Side-chain swaps in a nanobody directed at a Carnobacterium histidine kinase N-terminal domain

The starting design is a nanobody that sits against a mostly helical face of a histidine kinase N-terminal domain-containing protein from Carnobacterium. All structures and binding outcomes here are computed, and none is measured. Residues are numbered sequentially along each chain, without an antibody scheme.

Target sequence: MNQKIYDYLKKHDLEFIDYWVNEYYIHSNEHTLRASEKDYLIEYRKECLFLFQASLDTQMKKTNLSDICQGIGEDRAAMSTPFKEVYFNFFEYSKAMLEFLIQHKKEEKIAVSYEELLEYMLLVRKHETENSYAIYSGYMDYTFKAVL

Starting nanobody: QVQLQESGGGLVQAGGSLRLSCAASGGTSSLLGMGWFRQAPGKEREFVAASVSVLDTTYYADSVRGRFTISRDNAKNTVYLEMNSLKPEDTAVYYCAARRFFIYGYDKPSLYRFWGQGTQVTVSS

Predicted complex (target, then binder):
């Protein structure tokens, strides 16, 4: 992983979480389903921050997030979150993170080339494949145990 | 698979203290949420406290906040519940519970996948 991108994202983690929540998540159906529950959005922000930091660390250390992602899938199934929402929110989150970086590059807040950003986007795509599979696997595992 | 073992229950006078332990074994690397629930005779199982290991975040039921403290030793995969200023209404079977991931729903038993067998706590007047 590119060290300049890693350092920038670690330093601006709360700013990215605010971007994701305010520009995307509050408009999602998942948020609508949960908006009336006490402290939901506060706890959701903590989850997002944890996942963001863990994701960056796995990219840097060449490890994976599979156990955590499987746990997220199980959690969403246990909460009766529709599978459609789990699916869309995962990819919208990934899109939002890359948009955040591109915008900050355009605003000259991060000193990286577009080639460096492209290489990072390919790394993100690799992790998306593994992480999305783990999430969906955890969701289905919980669902099948509830039937059996 | 994951197994949870509680210990440390017993009989204590009102105003006294106890420390419960819950050791997790078997595939514990993905256990991110651990907590305590209790069930008094004739009542529903209720939330007591929870800990999320990687965020060092703790949560408490209103009835125990300020009296009980949850802590976690990640090296031993063990969670502790220190109970101070105990009252007769704290009398219950205390259950350790765990889940692979969690932030929301820490007080909902249905979201915890793994459970211990329970340890009796009795607070006499």
């Amino acid at each position: 992983m590119n060290q300049k991108i890693y350092d920038y994202l670690k330093k601006h983690d709360l700013e990215f979480i605010d971007y994701w929540v305010n520009e995307y998540y509050i408009h999602s159906n998942e948020h609508t389903l949960r908006a009336s529950e006490k402290d939901y959005l506060i706890e959701y922000r903590k989850e997002c921050l944890f996942l963001f930091q863990a994701s960056l660390d796995t990219q840097m250390k060449k490890t994976n997030l599979s156990d955590i992602c499987q746990g997220i899938g199980e959690d969403r199934a246990a909460m009766s979150t529709p599978f459609k929402e789990v699916y869309f929110n995962f990819f919208e989150y990934s899109k939002a993170m890359l948009e955040f970086l591109i915008q900050h590059k355009k605003e000259e807040k991060i000193a990286v080339s577009y080639e460096e950003l492209l290489e990072y986007m390919l790394l993100v795509r690799k992790h998306e494949t593994e992480n999305s599979y783990a999430i969906y696997s955890g969701y289905m595992d919980y669902t099948f145990k509830a039937v059996l | 698979q994951v197994q949870l073992q509680e210990s440390g229950g017993g009989l204590v006078q009102a105003g006294g203290s106890l420390r419960l332990s819950c050791a997790a074994s078997g595939g514990t690397s993905s256990l991110l949420g651990m907590g305590w629930f209790r069930q008094a005779p004739g009542k529903e199982r209720e939330f007591v406290a929870a800990s999320v290991s990687v965020l060092d975040t703790t949560y408490y039921a209103d009835s125990v906040r300020g009296r009980f403290t949850i802590s976690r030793d990640n090296a031993k995969n063990t969670v502790y519940l220190e109970m101070n200023s105990l009252k007769p209404e704290d009398t219950a079977v205390y259950y350790c519970a765990a889940r692979r991931f969690f932030i929301y729903g820490y007080d909902k038993p249905s979201l915890y996948r793994f459970w211990g067998q329970g340890t009796q706590v009795t607070v006499s007047s």

The binder's CDR3 loop supplies most of the contacts. Its Phe101 lies among target Glu47, Phe50, Leu51, Ile68, Gly71 and Ile72, while Arg99, Arg100, Lys108 and Arg113 pair with acidic target side chains. From CDR1 and CDR2, binder Leu32 and Val54 rest on target Phe50, and Leu55 on target Lys46. Each mutant is built on the running best, initially this design, and every swap is in the binder.

Due to asparagine in place of Arg100 and tryptophan in place of Leu111, the predicted interaction is undermined. The mutant has no reliable pose. Asparagine cannot reproduce the arginine's salt bridge to target Glu74, and tryptophan may be too large where leucine lies on target Ala78 and Met79. Either could be responsible.

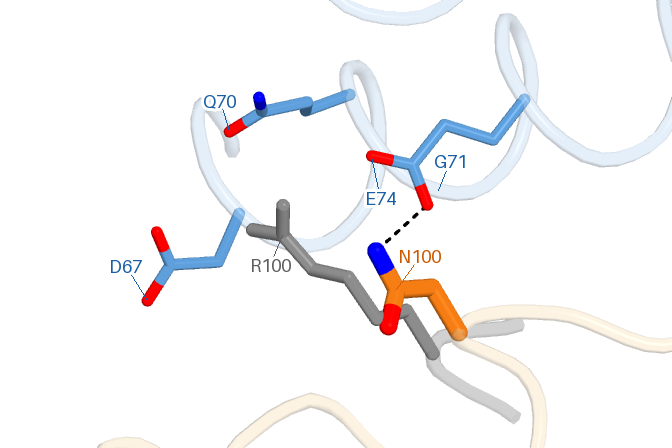
Asparagine in place of Arg100 near target Asp67, Gln70, Gly71 and Glu74, with the old side chain gray, the new one orange and target residues blue. Dashes in these pictures mark polar contacts in a single prediction; the discussion ignores those that don't recur across predictions.

The mutant with leucine in place of both Val54 and Phe101, set against the running best, is a weaker predicted binder. Its position on the target is uncertain. Both original residues touch target Phe50, and although the swaps stay hydrophobic, leucine may fill the broad site of the Phe101 ring less completely.

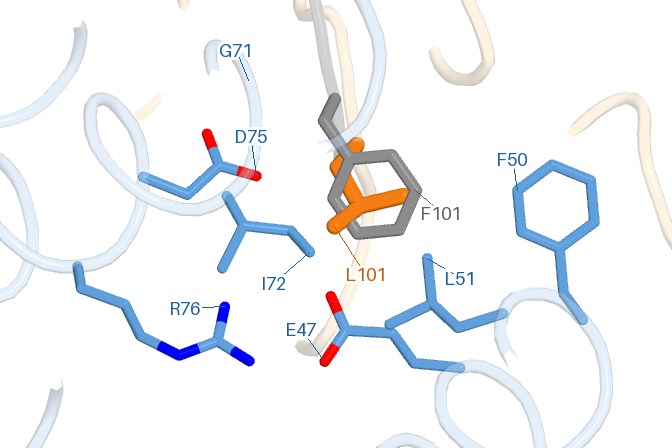
Leucine in place of Phe101, with target Glu47, Phe50, Leu51, Gly71 and Ile72.

With tyrosine in place of Phe101 and histidine in place of Phe102, predicted binding deteriorates. No dependable complex emerges. Phe102 only grazes target Asp75, so suspicion falls more on the hydroxyl that tyrosine brings into largely nonpolar surroundings, although the swaps are not separated.

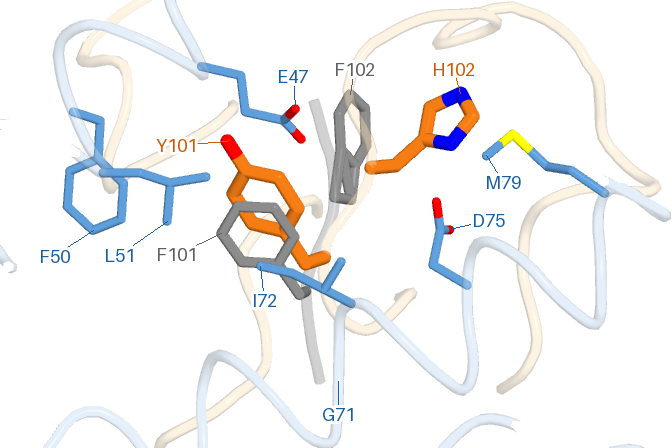
Tyrosine in place of Phe101 and histidine in place of Phe102, with target Phe50, Ile72 and Asp75.

Versus the running best, a mutant with aspartate in place of Ser29, glutamate in place of Phe101 and proline in place of Leu111 is predicted to bind worse. It cannot be placed with confidence. The new acids could be repelled by target Asp67 and Glu47, respectively, and proline both restricts the backbone and removes the leucine that covers target Met79.

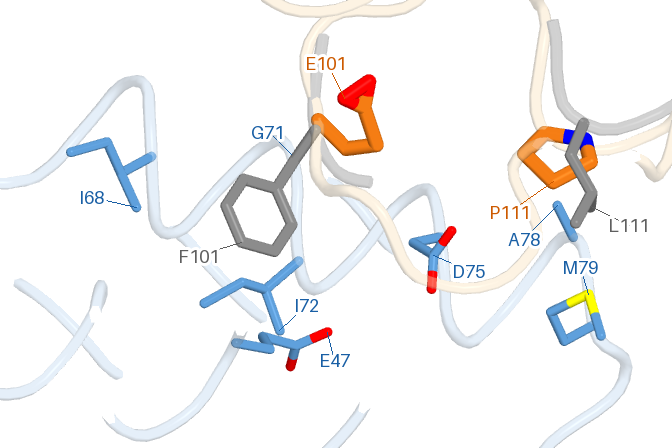
Glutamate in place of Phe101 and proline in place of Leu111, with target Glu47, Ile72, Ala78 and Met79.

Due to glycine in place of Phe102 and valine in place of Tyr104, the predicted interaction is greatly reinforced. Tyr104 packs against target Glu37, Tyr40 and Met79 and hydrogen-bonds to Glu37. Valine gives up Glu37, keeps the other two and adds target Glu43, Tyr44 and Glu47. The backbones of binder Val104 and Ile103 both gain hydrogen bonds to target Glu47, while Phe101 loses target Leu51. Gly102, like its predecessor, makes only glancing contact. Shedding two rings plausibly lets the loop settle closer to the helix. This mutant becomes the running best.

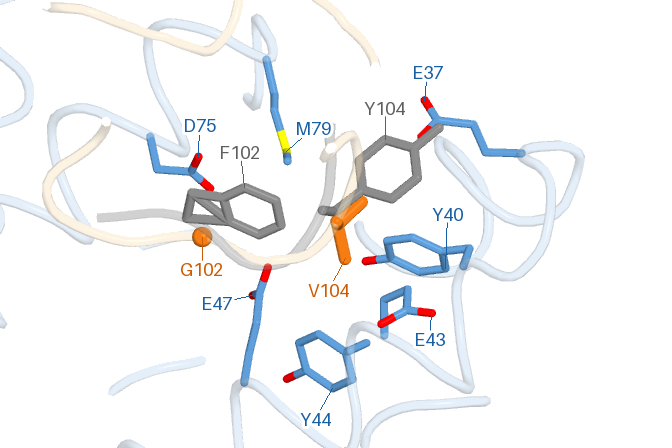
Valine in place of Tyr104 and glycine in place of Phe102, with target Glu37, Tyr40, Tyr44, Glu47 and Met79.

The mutant with phenylalanine in place of Leu32, serine in place of Phe101 and leucine in place of Arg113 is a far weaker predicted binder than the running best. No credible pose remains. Serine would leave the Phe101 site mostly empty, leucine cannot keep the salt bridge to target Glu74, and the contact from position 32 to target Phe50 is altered too.

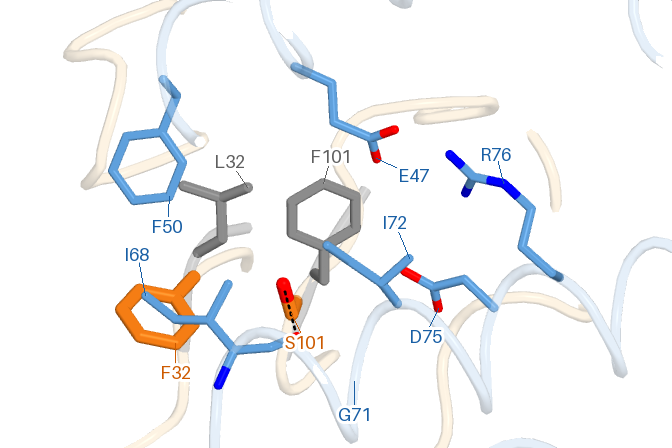
Serine in place of Phe101 and phenylalanine in place of Leu32, with target Phe50, Ile68, Gly71 and Ile72.

With tyrosine in place of Val104 and asparagine in place of Arg113, predicted binding deteriorates sharply. The docking is unresolved. The returning ring may prevent the close approach to target Glu47, while asparagine lacks the charge and reach with which arginine engages target Glu74 and Tyr142.

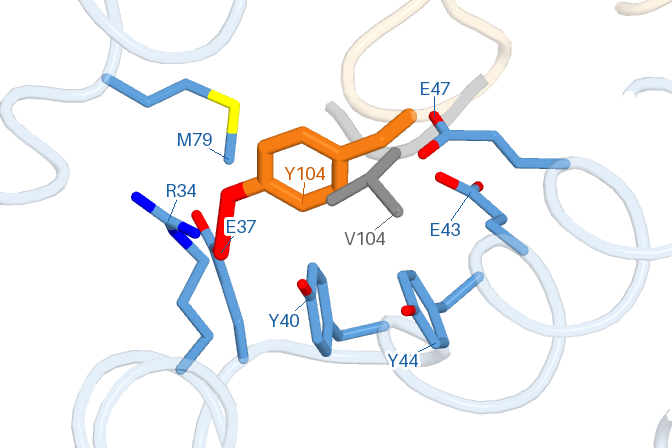
Tyrosine in place of Val104, with target Glu37, Tyr40, Glu43, Tyr44, Glu47 and Met79.

Versus the running best, glutamate in place of Thr57, serine in place of Val104 and isoleucine in place of Leu111 give much worse predicted binding. There is no trustworthy pose. Thr57 merely brushes target Lys46, and isoleucine is a conservative swap. Smallness alone may not suffice at position 104, since serine lacks valine's nonpolar surface for target Tyr40, Tyr44 and Met79, but the three effects cannot be untangled.

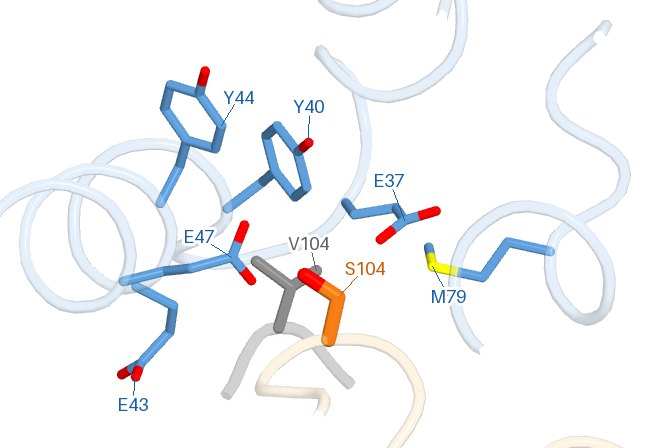
Serine in place of Val104, with target Tyr40, Glu43, Tyr44, Glu47 and Met79.

Due to phenylalanine in place of Gly102 and leucine in place of Ile103, the predicted interaction is severely undermined. The binder finds no convincing position. Ile103 lies along target Glu43, Lys46 and Glu47, and a ring next door may be hard to accommodate with the loop's backbone drawn against Glu47.

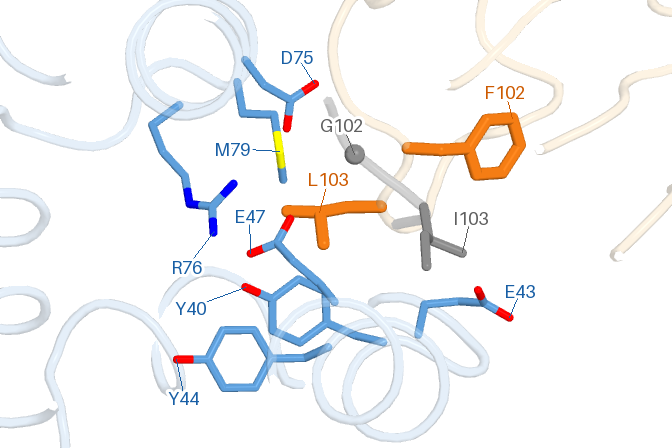
Leucine in place of Ile103 and phenylalanine in place of Gly102, with target Glu43, Glu47, Asp75 and Met79.

The mutant with tryptophan in place of Leu32 and phenylalanine in place of Val104 is a weaker predicted binder than the running best. Tryptophan loses the contact with target Phe50. Phe104 touches target Glu37, Tyr40 and Met79, much as the original tyrosine does, and the backbone hydrogen bonds from positions 103 and 104 to target Glu47 disappear. Despite some gains elsewhere, this fits the idea that a ring here holds the loop away from the helix.

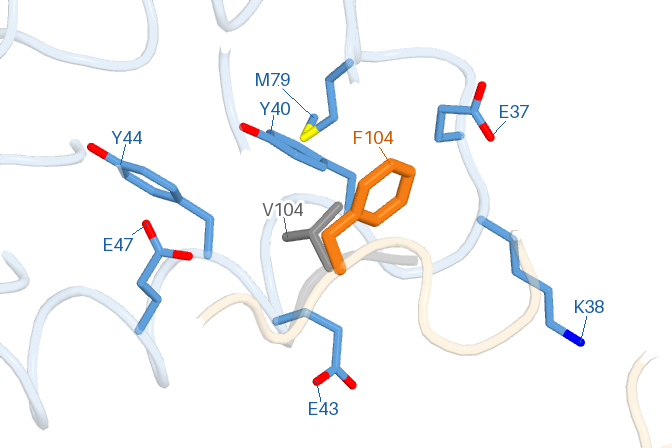
Phenylalanine in place of Val104, with target Glu37, Tyr40, Tyr44, Glu47 and Met79.

With leucine in place of Gly105 and glutamine in place of Lys108, predicted binding improves. Leucine packs against target Glu37, where glycine has no lasting contact, while glutamine trades the lysine's salt bridge to Glu37 for a light touch. Farther off, binder Ser30 and Arg100 gain hydrogen bonds to target Asp67. The added packing and bonds may outweigh an ion pair that water would weaken. Both swaps join the running best.

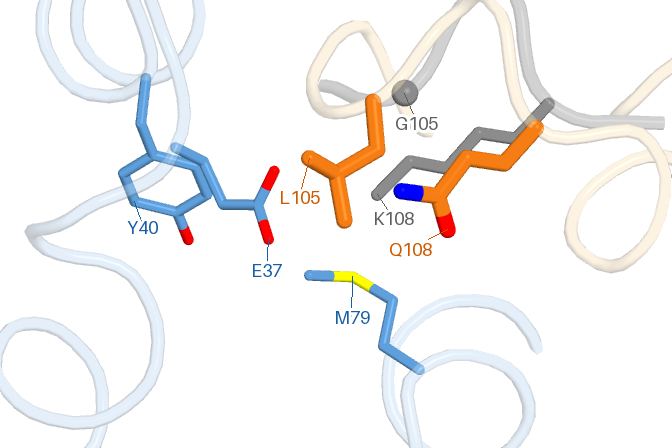
Leucine in place of Gly105 and glutamine in place of Lys108, with target Glu37, Tyr40 and Met79.

Versus the running best, a mutant with leucine in place of Ser30, lysine in place of Leu32 and methionine in place of Leu55 is expected to bind worse. Ser30's hydrogen bonds to target Asp67 and Leu32's packing on target Phe50 both vanish. Methionine keeps target Lys46 and reaches Phe50, but that apparently does not make up for the loss of two CDR1 footholds.

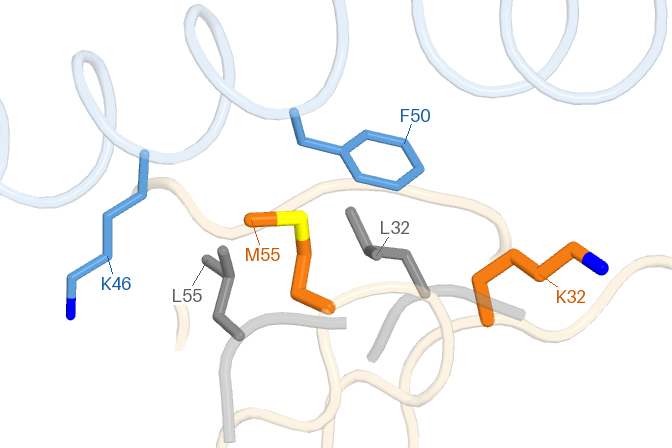
Methionine in place of Leu55 and lysine in place of Leu32, with target Lys46 and Phe50.

Due to phenylalanine in place of Gly102 and tyrosine in place of Val104, the predicted interaction is badly undermined. The swaps restore both original rings, probably at the cost of the close fit at target Glu47. No reliable pose results, although the starting design docks with the same pair, so their effect may depend on the neighboring residues.

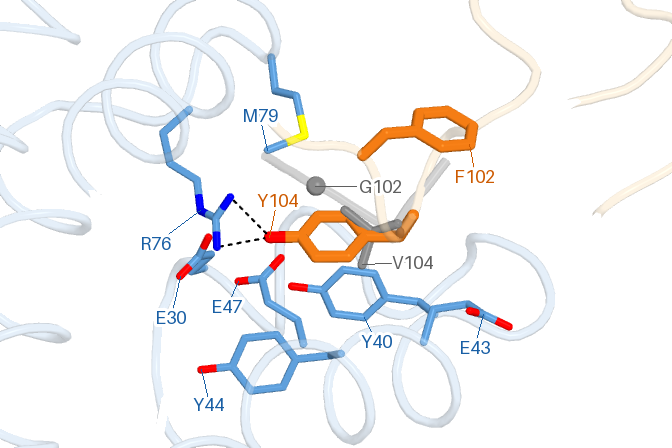
Tyrosine in place of Val104 and phenylalanine in place of Gly102, with target Tyr40, Tyr44, Glu47 and Met79.

The mutant with serine in place of Leu32 and leucine in place of Ile103 is a weaker predicted binder than the running best. Leu103 preserves all of isoleucine's contacts, including the backbone bond to target Glu47. Serine, however, leaves target Phe50, and hydrogen bonds from binder Ser30 to target Asp67 and binder Tyr59 to target Lys46 lapse. The contacts thus point toward position 32, and suggest that Phe102 is the more disruptive swap in the earlier mutant containing Leu103.

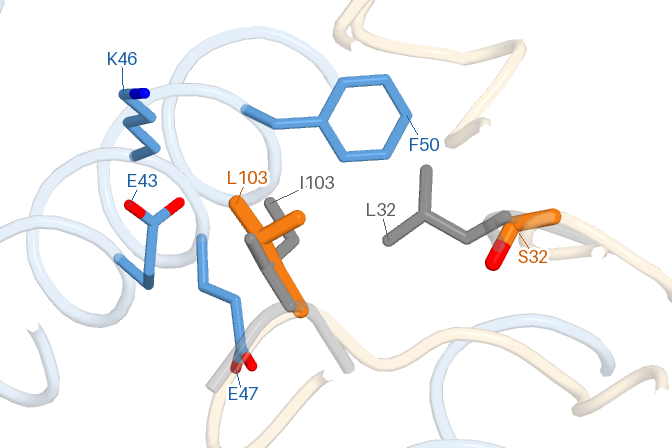
Leucine in place of Ile103 and serine in place of Leu32, with target Glu43, Lys46, Glu47 and Phe50.

With alanine in place of Gly33, isoleucine in place of Val52 and phenylalanine in place of Leu55, predicted binding improves. Leu55 packs only against target Lys46, whereas the ring also covers target Leu49 and Phe50, and binder Thr57 now rests on Lys46. Binder Ser30 loses one bond to target Asp67. Wider hydrophobic coverage is a likely explanation, though positions 33 and 52, which have no steady target contact before or after, could help shape the loops. All three swaps pass into the running best.

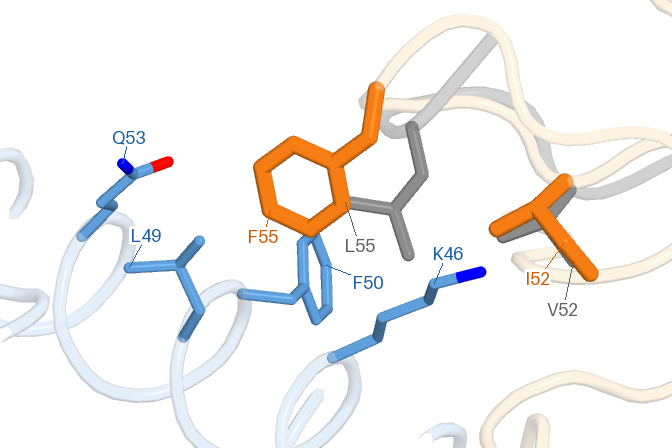
Phenylalanine in place of Leu55 and isoleucine in place of Val52, with target Lys46, Leu49, Phe50 and Gln53.

Versus the running best, a mutant with serine in place of Thr28, glycine in place of Asp56 and valine in place of Leu111 is predicted to bind about equally well. The first two positions have little or no target contact. The shorter valine gives up leucine's packing on target Ala78 and Met79 and just skims Asp75 and Met79, at no evident net cost. The swaps are not kept.

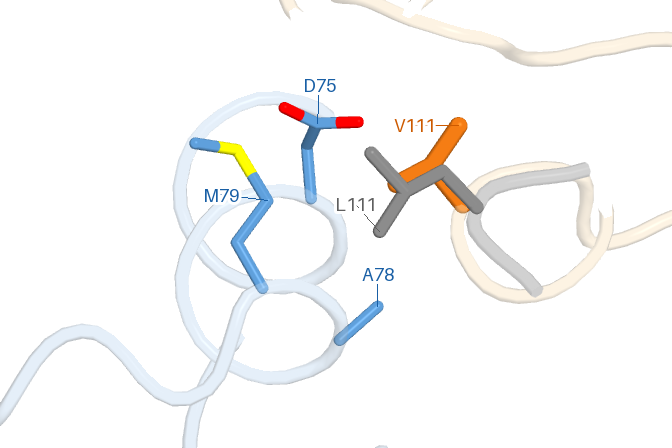
Valine in place of Leu111, with target Asp75, Ala78 and Met79.

With threonine in place of Asp107 and valine in place of Leu111, the predicted interaction is essentially undisturbed. Neither residue at position 107 engages the target. Valine again makes only light contact, and binder Leu105 picks up target Met79, perhaps compensating. The running best stays as it is.

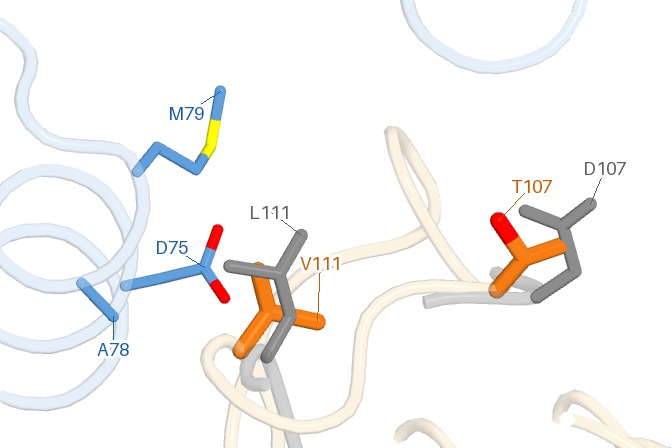
Valine in place of Leu111 and threonine in place of Asp107, with target Asp75, Ala78 and Met79.

The mutant with arginine in place of Ser29 and glutamine in place of Phe101 is a weaker predicted binder than the running best. Arginine loses serine's hydrogen bond to target Asp67 and forms no salt bridge, despite the opposite charges. Glutamine retains target Ile68, Gly71 and Ile72 but loses Glu47 and Phe50, suggesting that it cannot span the site as the ring does.

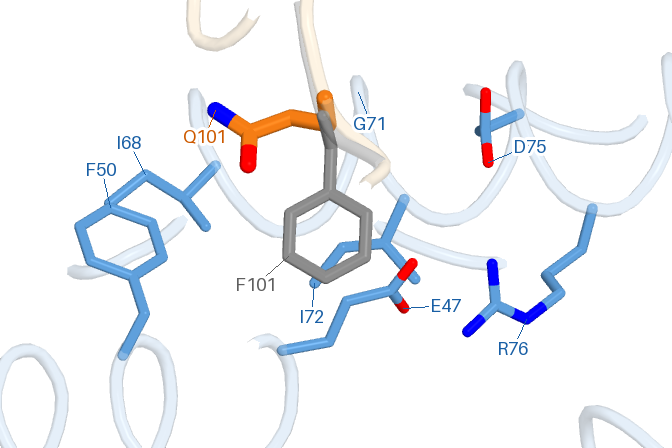
Glutamine in place of Phe101, with target Glu47, Phe50, Ile68, Gly71 and Ile72.

The best design overall carries Ala33, Ile52, Phe55, Gly102, Val104, Leu105 and Gln108. It has a confidently modelled interface and is predicted to bind far better than the starting design.

Final nanobody: QVQLQESGGGLVQAGGSLRLSCAASGGTSSLLAMGWFRQAPGKEREFVAASISVFDTTYYADSVRGRFTISRDNAKNTVYLEMNSLKPEDTAVYYCAARRFGIVLYDQPSLYRFWGQGTQVTVSS

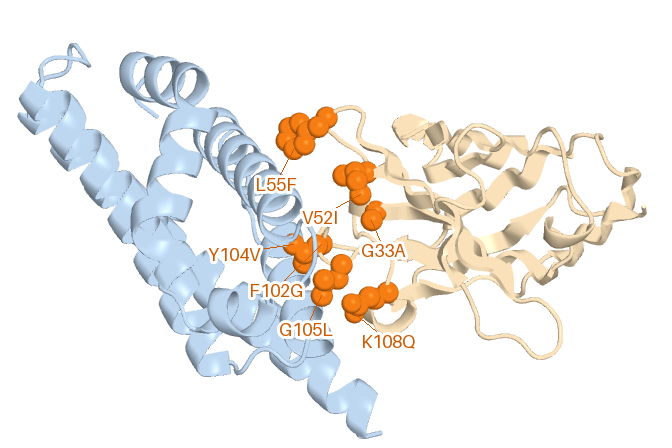
The whole final complex, with the target pale blue, the binder pale orange and side chains that differ from the start as orange spheres.

The predictions favor a binder that keeps phenylalanine at 101, among target Phe50, Ile68, Gly71 and Ile72, and extends hydrophobic cover over target Phe50 and Leu49 with Leu32, Val54 and Phe55. They favor glycine at 102, an aliphatic residue at 103 and a compact nonpolar valine at 104, an arrangement in which the backbone bonds to target Glu47, together with Leu105 and Gln108 near target Glu37. Polar support comes from binder Arg99, Arg100 and Arg113 against target Asp67, Glu74 and Asp75, a CDR1 serine bonding to target Asp67, and binder Tyr59 bonding to target Glu43 and Lys46. Binder positions 28, 56 and 107 appear tolerant, and valine serves at 111. The predictions disfavor rings at 102 or 104, serine at 104, and replacement of Phe101, Leu32 or the arginines at 100 and 113, although each of these lessons rests on mutants carrying more than one swap.